Client: The target is ribosomal protein S8 from Histionidae: MTQIQSIQSLMSNIKQGQKNNLLSVDIIYSKLNFDILNVLYEEGYIRDFEKKTNKKNQDIINVRLKYYNNTSAIKNIQRVINQHISLKLLNQIDLGLVTYILSTSKGIFSGKEAKRLNLGGTVLLIIW

The starting binder is: QEEEEEEEEEEEAKKDFEKTVDEVLEKQGFSEELKEAIKEYLMAVFEVLLNGPVDNVEEKFEKLRKIFKEEQ

A model of the two together, with the target as the first chain:
């Protein structure tokens, strides 16, 4: 499974789960997906996530979805074409509306955290 | 075809992003001119991330900065 396919599976499962008001969704375990979910957790988009083994003995991550007053915490997730984003763009005005998830030399971080750490990187996902 | 389906999904995401931007800006106490400038900038950034470089992101940012300064 490629990095792009892993991300697409994660975003599809979360989007479908939020659309259907599910309490949780399962996604296939990968280090990349685990690191992405940690950012989502830290930014308050999901309630929790936990690595588990499903009934078929496959490693998965159970993601507990978050809602506010009958609306999903995650309105949408969009994969990007691995566009490199400069520190200049990251430092510009931000309304706290959008979270960027970046792949940097030091790991997977939100745009906010990457800015604080003075790191540019490749954008993997946009969440709002 | 896969490219056509991805393009349709990206267009839906763009519309959803635009709707969310509109909703957030309605809650802010900014002038209509400033709201429009913020929206133009954010939509341009979103487009760069989806489709690659566009030439006008810096122009829209500078327009936003000028309006913000004038209203302060």
């Amino acid at each position: 499974m490629t990095q792009i396919q892993s991300i697409q599976s994660l975003m599809s499962n979360i989007k479908q789960g939020q659309k259907n008001n599910l309490l949780s969704v399962d996604i296939i375990y990968s280090k990349l997906n685990f690191d992405i979910l940690n950012v989502l957790y830290e930014e308050g988009y999901i309630r929790d996530f936990e690595k588990k083994t499903n009934k078929k003995n496959q490693d998965i991550i159970n993601v507990r979805l978050k809602y506010y007053n009958n609306t999903s915490a995650i309105k949408n997730i969009q994969r990007v074409i691995n566009q490199h984003i400069s520190l200049k763009l990251l430092n510009q005005i931000d309304l706290g509306l959008v979270t960027y998830i970046l792949s940097t030399s030091k790991g997977i971080f939100s745009g906010k955290e990457a800015k604080r750490l003075n790191l540019g990187g490749t954008v993997l996902l946009i969440i709002w | 075809q896969e490219e056509e389906e991805e393009e349709e999904e990206e267009e839906e995401a763009k519309k959803d992003f635009e709707k969310t931007v509109d909703e957030v800006l309605e809650k802010q106490g900014f002038s209509e001119e400033l709201k429009e400038a913020i929206k133009e900038y954010l939509m341009a950034v979103f487009e760069v991330l989806l489709n690659g470089p566009v030439d006008n992101v810096e122009e829209k940012f500078e327009k936003l900065r000028k309006i913000f300064k004038e209203e302060q």

Consultant: Every structure and effect here comes from comparing computed predictions, not from measurement.

Client: In the binder's first helix, Glu6 forms a salt bridge with target Arg79 and Glu10 grazes target Gln78; in the third, Glu58 pairs with target Lys88. Does putting leucine in place of Glu6, tyrosine in place of Glu10 and alanine in place of Glu58 reduce binding?

Consultant: No, predicted binding increases greatly, and this mutant becomes the baseline. Leu6 packs against target Ile81, while Tyr10 lies against target Gln78 and hydrogen-bonds to Ile81's backbone. Both old salt bridges go, but binder Glu9 takes over Arg79. The added packing probably helps, though no substitution can be credited alone.

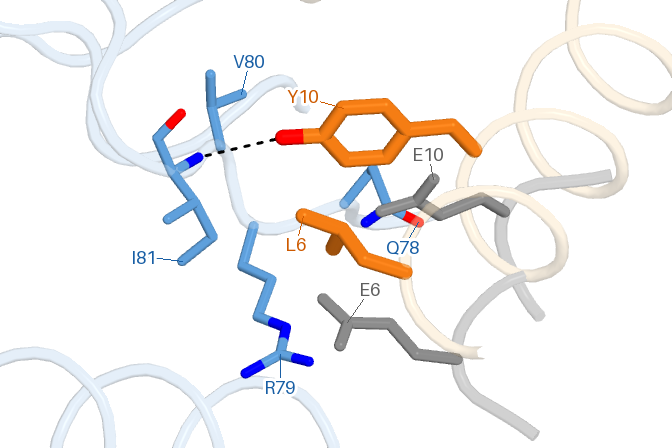
Tyrosine in place of Glu10 and leucine in place of Glu6 near target Gln78, Arg79 and Ile81, with old side chains gray, new ones orange and target residues blue. Here and below, any dashes link polar atoms that lie close in one sampled model; some don't hold up in repeat predictions, and the text doesn't count them.

Client: Tyr10 holds target Gln78 and Ile81, second-helix Asn51 brushes target Gln83, and loop residue Pro53 rests on target Leu89. Is binding lost with glutamine in place of Tyr10, aspartate in place of Asn51 and glutamate in place of Pro53?

Consultant: Yes, predicted binding declines, so the baseline stays. Asp51 makes a backbone hydrogen bond with Gln83, but Gln10 hardly reaches Gln78 and Glu53 leaves Leu89. Lost packing may explain it.

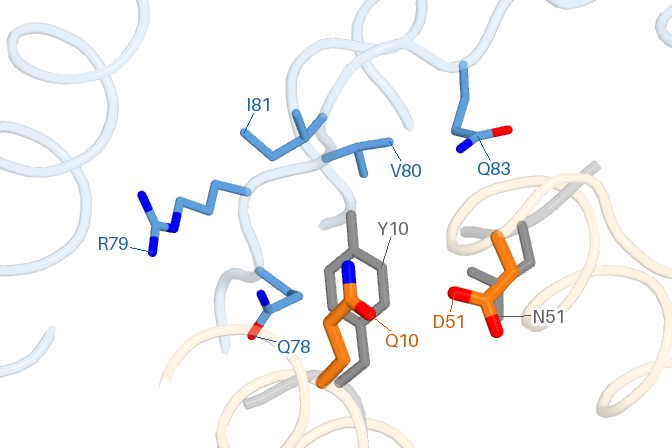
Glutamine in place of Tyr10 and aspartate in place of Asn51, near target Gln78, Ile81 and Gln83.

Client: Third-helix Phe61 has no stable target contact. True or false: lysine in place of Phe61 would cost some binding.

Consultant: False; it gains predicted binding and becomes the baseline. Lys61 packs against target Gln92 and forms a salt bridge with target Asp94, while binder Val54 and Val57 gain packing. A long, positive side chain seems to suit this polar patch.

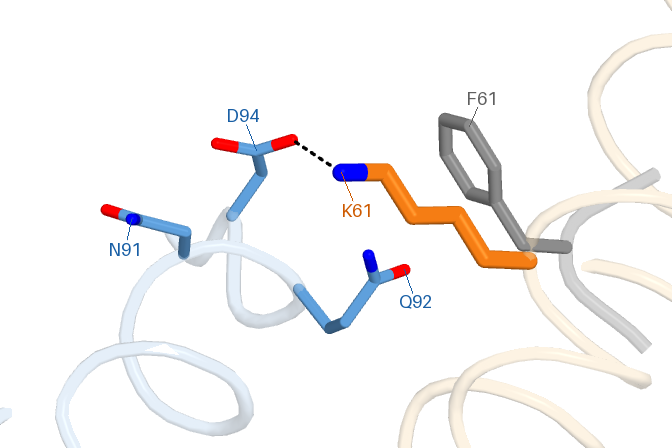
Lysine in place of Phe61, near target Gln92 and Asp94.

Client: First-helix Phe17 touches target Leu97 and Trp128, and second-helix Leu50 touches target Ile126. Does tyrosine in place of each weaken or strengthen the grip?

Consultant: It weakens the modelled grip sharply. Tyr17 keeps both partners, and Tyr50 meets target Val80, Ile126 and the Arg79 backbone. However, binder Tyr10 loses its hold, perhaps displaced by the bulkier Tyr50.

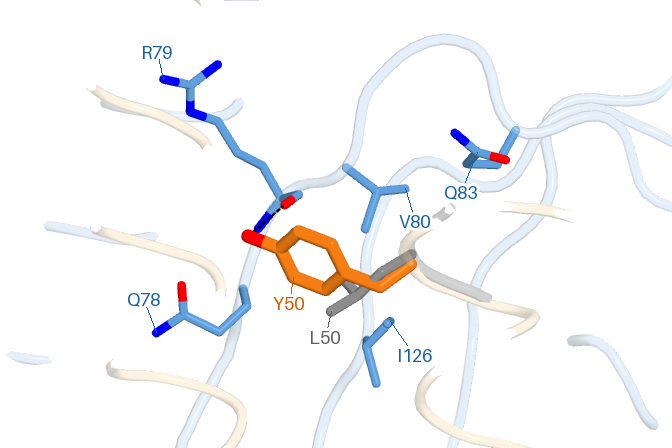
Tyrosine in place of Leu50, near target Arg79, Val80 and Ile126.

Client: Unlike Tyr10, third-helix Asp55 and Leu64 lack lasting target contacts. How would glutamine in place of Tyr10, glutamate in place of Asp55 and alanine in place of Leu64 change the interaction?

Consultant: They are expected to weaken it. Gln10 only skims target Gln78 and lacks the bond to target Ile81, and binder Tyr41, Val54 and Val57 also lose contacts. Removing the tyrosine is again a plausible cause.

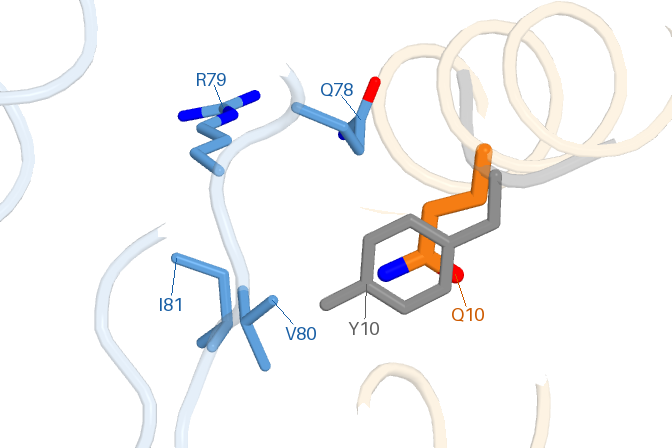
Glutamine in place of Tyr10, near target Gln78 and Ile81.

Client: Take arginine in place of that same Tyr10 and of third-helix Lys66, which has no target partner. Does this mutant retain, exceed or fall short of baseline binding?

Consultant: It falls far short in the prediction. Neither arginine settles on the target, suggesting that length and hydrogen-bonding groups cannot replace tyrosine's flat ring.

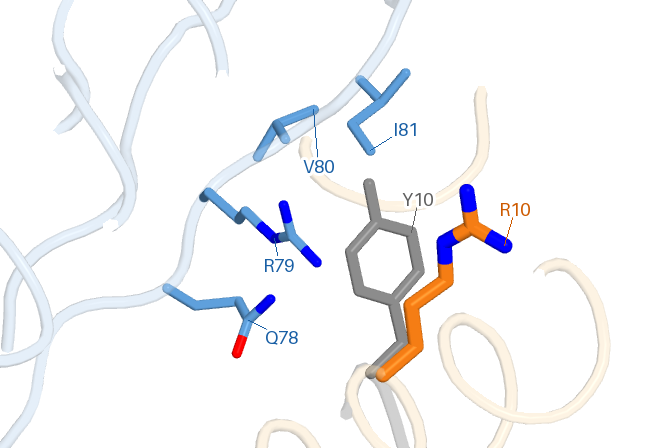
Arginine in place of Tyr10, near target Gln78 and Ile81.

Client: Second-helix Leu42 touches target Leu95, loop residue Val54 touches target Leu89, and third-helix Lys69 has no partner. Do lysine in place of Leu42, serine in place of Val54 and arginine in place of Lys69 reduce binding?

Consultant: No, predicted binding holds, and the baseline stays. Lys42 merely grazes Leu95 and Ser54 releases Leu89, but binder Val21 and Val24 now meet target Leu97, possibly compensating.

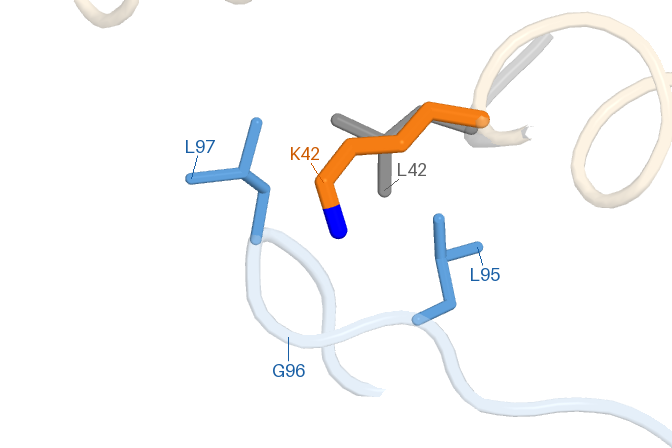
Lysine in place of Leu42, near target Leu95, Gly96 and Leu97.

Client: Glu9 engages target Gln78 and Arg79, Phe17 target Leu97 and Trp128, and second-helix Val48 target Gln83 and Leu89. Is binding lost with proline in place of Glu9, valine in place of Phe17 and isoleucine in place of Val48?

Consultant: Yes, predicted binding declines steeply. The binder cannot be placed reliably, so its contacts are unknown. Proline may disrupt the first helix, and valine may be too small at position 17.

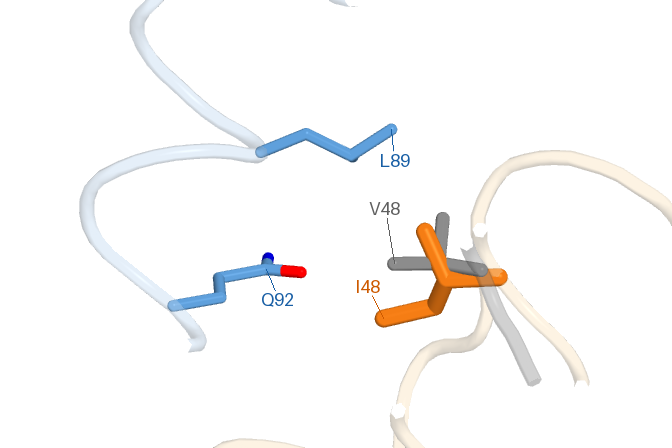
Isoleucine in place of Val48, near target Leu89 and Gln92.

Client: Third-helix Lys60 makes no persistent target contact. True or false: threonine in place of Lys60 would cost some binding.

Consultant: False; predicted binding is retained, probably because threonine also stays off the target. The baseline is unchanged.

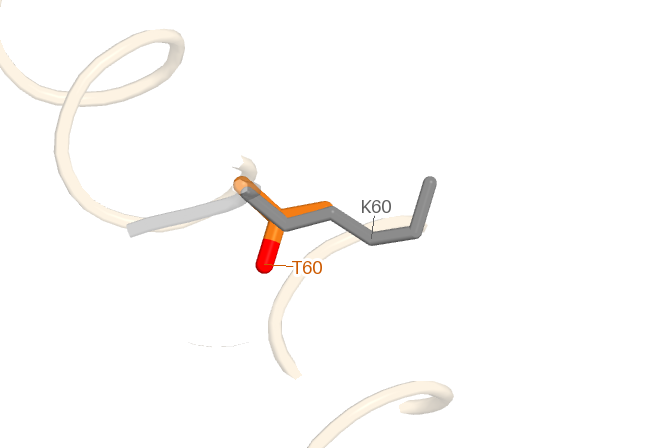
Threonine in place of Lys60, with no target residue close enough to show.

Client: In this baseline, Pro53 no longer holds the target. Does glutamate in place of Pro53 weaken or strengthen the grip?

Consultant: Neither; the modelled grip is essentially unchanged, and proline stays. Glu53 finds no partner, while the backbone hydrogen bond with target Gln83 shifts from binder Val48 to Gly52.

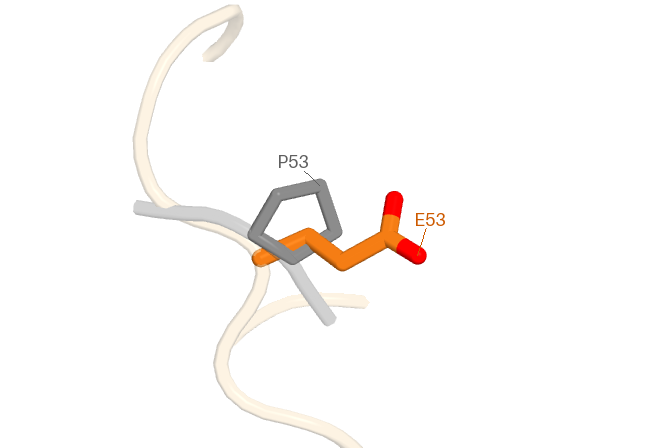
Glutamate in place of Pro53, with no target residue close enough to show.

Client: First-helix Glu2 and Glu8 lack partners, while Val48 touches target Gln83 and Leu89. How would phenylalanine in place of Glu2, arginine in place of Glu8 and alanine in place of Val48 change the interaction?

Consultant: They are predicted to strengthen it, and all three enter the baseline. Phe2 reaches target Ile81, Arg8 stays free, and Ala48 keeps Leu89 but not Gln83. Extra hydrophobic cover on Ile81 may contribute.

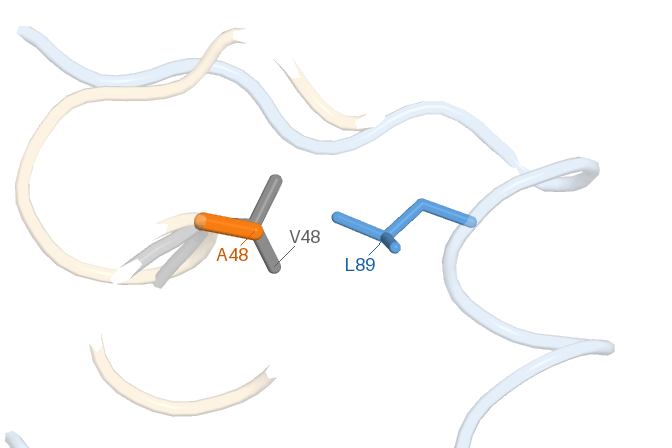
Alanine in place of Val48, near target Leu89.

Client: Tyr10 holds target Gln78 and Ile81, Phe17 target Trp128, and second-helix Phe46 target Ile126 and Trp128. With isoleucine in place of Tyr10, methionine in place of Phe17 and valine in place of Phe46, does binding match, exceed or fall short of the baseline?

Consultant: Computed binding falls far short. Met17 packs against target Val98 and Trp128, but Ile10 scarcely reaches Ile81 and Val46 loses both partners. These shorter, branched side chains probably leave gaps.

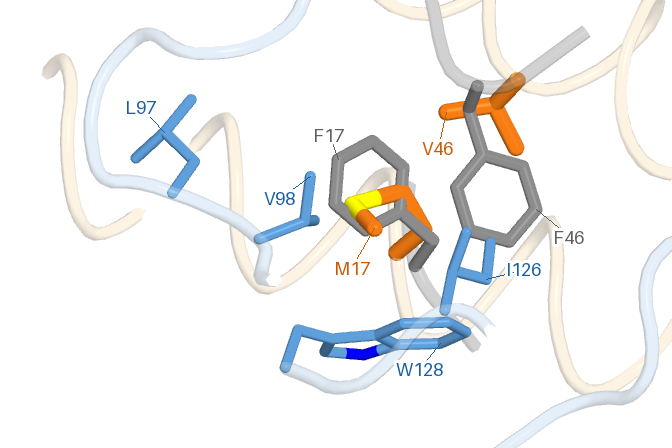
Methionine in place of Phe17 and valine in place of Phe46, near target Val98, Ile126 and Trp128.

Client: Terminal Gln1 and helical Leu64 lack target contacts, whereas Phe46 has those two. Do serine in place of Gln1, methionine in place of Phe46 and alanine in place of Leu64 reduce binding?

Consultant: No, predicted binding holds, without changing the baseline. Met46 still touches target Ile126 and Trp128, apparently reaching where valine cannot.

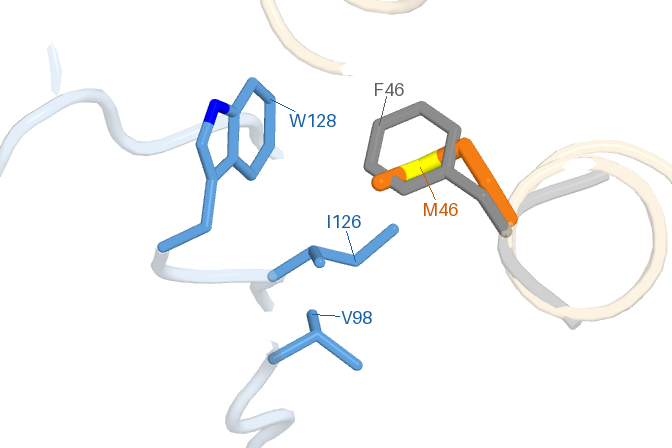
Methionine in place of Phe46, near target Val98, Ile126 and Trp128.

Client: Leu42 rests on target Leu95, and Val54 now has no steady partner. Is binding lost with alanine in place of Leu42 and serine in place of Val54?

Consultant: No, predicted binding is gained, making this the baseline. Ala42 keeps Leu95, Ser54 stays free, and binder Lys61 loses its salt bridge with target Asp94. The contacts don't explain the gain.

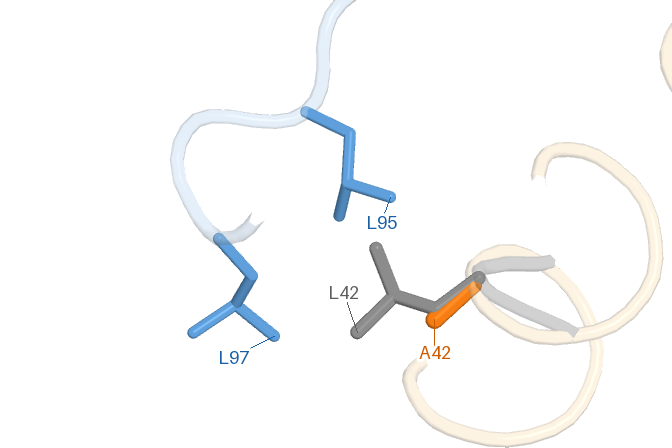
Alanine in place of Leu42, near target Leu95 and Leu97.

Client: First-helix Ala13 sits against target Gln78. True or false: isoleucine in place of Ala13 would cost some binding.

Consultant: True, much predicted binding is lost. Ile13 adds contact with target Trp128, but binder Leu6 leaves target Ile81, and binder Glu9 loses its polar bonds to target Gln78 and Arg79. The extra bulk probably wedges the helix away.

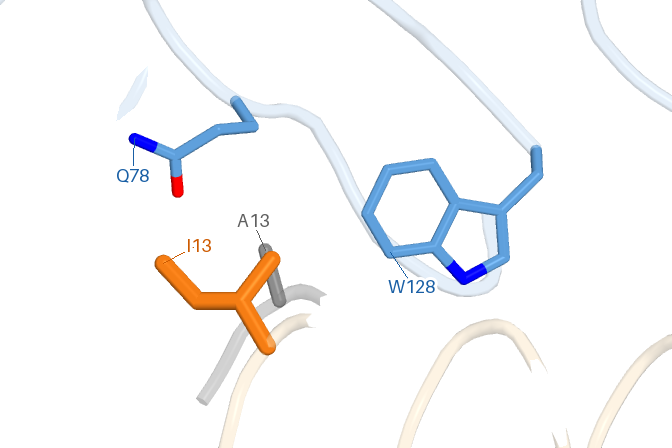
Isoleucine in place of Ala13, near target Gln78 and Trp128.

Client: First-helix Glu12 and third-helix Lys69 lack partners, while Phe46 touches target Ile126 and Trp128. Do alanine in place of Glu12, methionine in place of Phe46 and arginine in place of Lys69 weaken or strengthen the grip?

Consultant: Neither; the modelled grip is about the same, so the baseline stands. Met46 keeps both contacts, and the others make none.

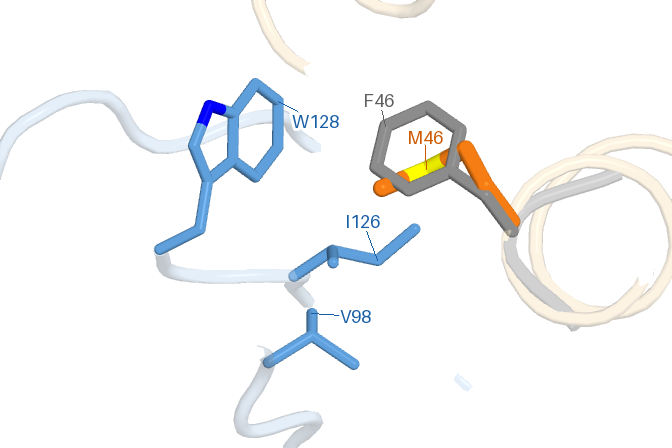
Methionine in place of Phe46, beside target Ile126 and Trp128.

Client: How would methionine in place of Phe46 alone, on that same patch, change the interaction?

Consultant: It likely wouldn't, according to the prediction, and phenylalanine stays. Both contacts persist, suggesting that hydrophobic reach matters more here than an aromatic ring.

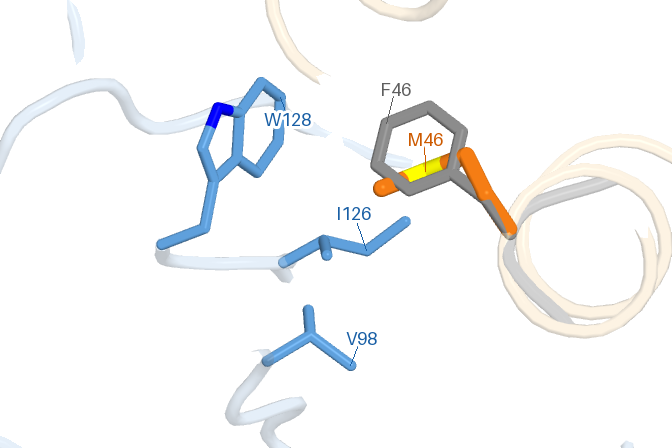
Methionine in place of Phe46, with target Val98, Ile126 and Trp128.

Client: Second-helix Ile38 and Glu40 and third-helix Lys63 have no stable target contacts. With valine in place of Ile38, aspartate in place of Glu40 and arginine in place of Lys63, does the mutant retain, exceed or fall short of baseline binding?

Consultant: It retains predicted binding, and the baseline stays. These conservative substitutions remain off the target, which probably explains it.

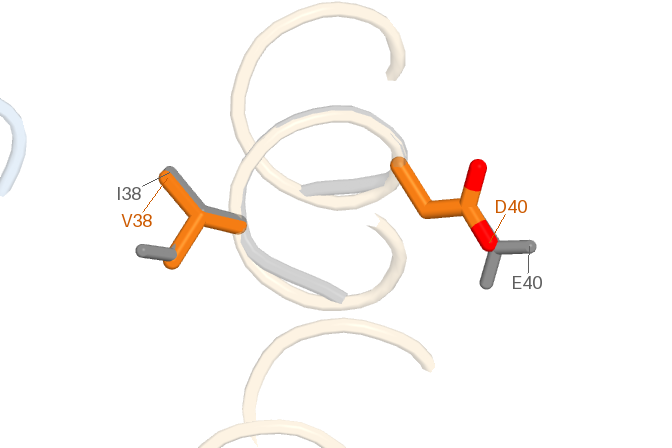
Valine in place of Ile38 and aspartate in place of Glu40, with no target residue close enough to show.

Client: Which design is best overall?

Consultant: The one carrying Phe2, Leu6, Arg8, Tyr10, Ala42, Ala48, Ser54, Ala58 and Lys61. Its interface is confidently modelled, and it is predicted to bind far better than the start: QFEEELEREYEEAKKDFEKTVDEVLEKQGFSEELKEAIKEYAMAVFEALLNGPSDNVAEKKEKLRKIFKEEQ

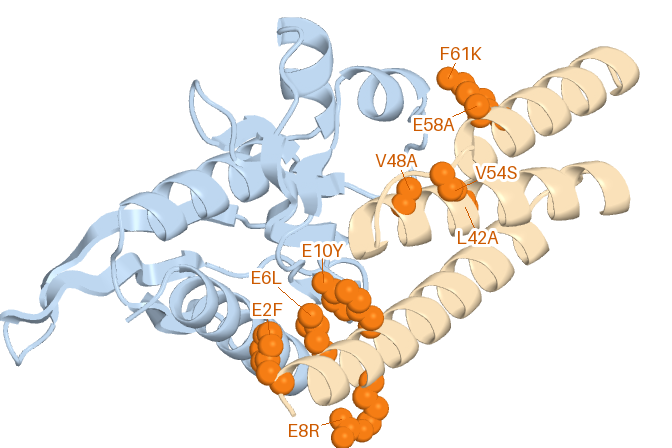
The whole final complex, with the target pale blue, the binder pale orange and side chains that differ from the start as orange spheres.

Client: What does this target want from a binder?

Consultant: Along target Gln78 to Ile81, the predictions favor hydrophobic Leu6, acidic Glu9, small Ala13, and Tyr10, which both packs and hydrogen-bonds. Target Ile126 and Trp128 suit sizeable hydrophobic side chains at binder positions 17, 46, 49 and 50, with methionine acceptable at 46. Target Leu89 to Leu95 is covered by binder Tyr41, nonpolar Ala42, Val45, Ala48 and Val57, and Lys61, which is favored over phenylalanine.

The predictions argue against bulk at position 13 and against replacing Tyr10, although it is never changed alone. Proline at 9, valine at 17 or 46, and tyrosine at 17 or 50 are suspect, but only on evidence from combined substitutions.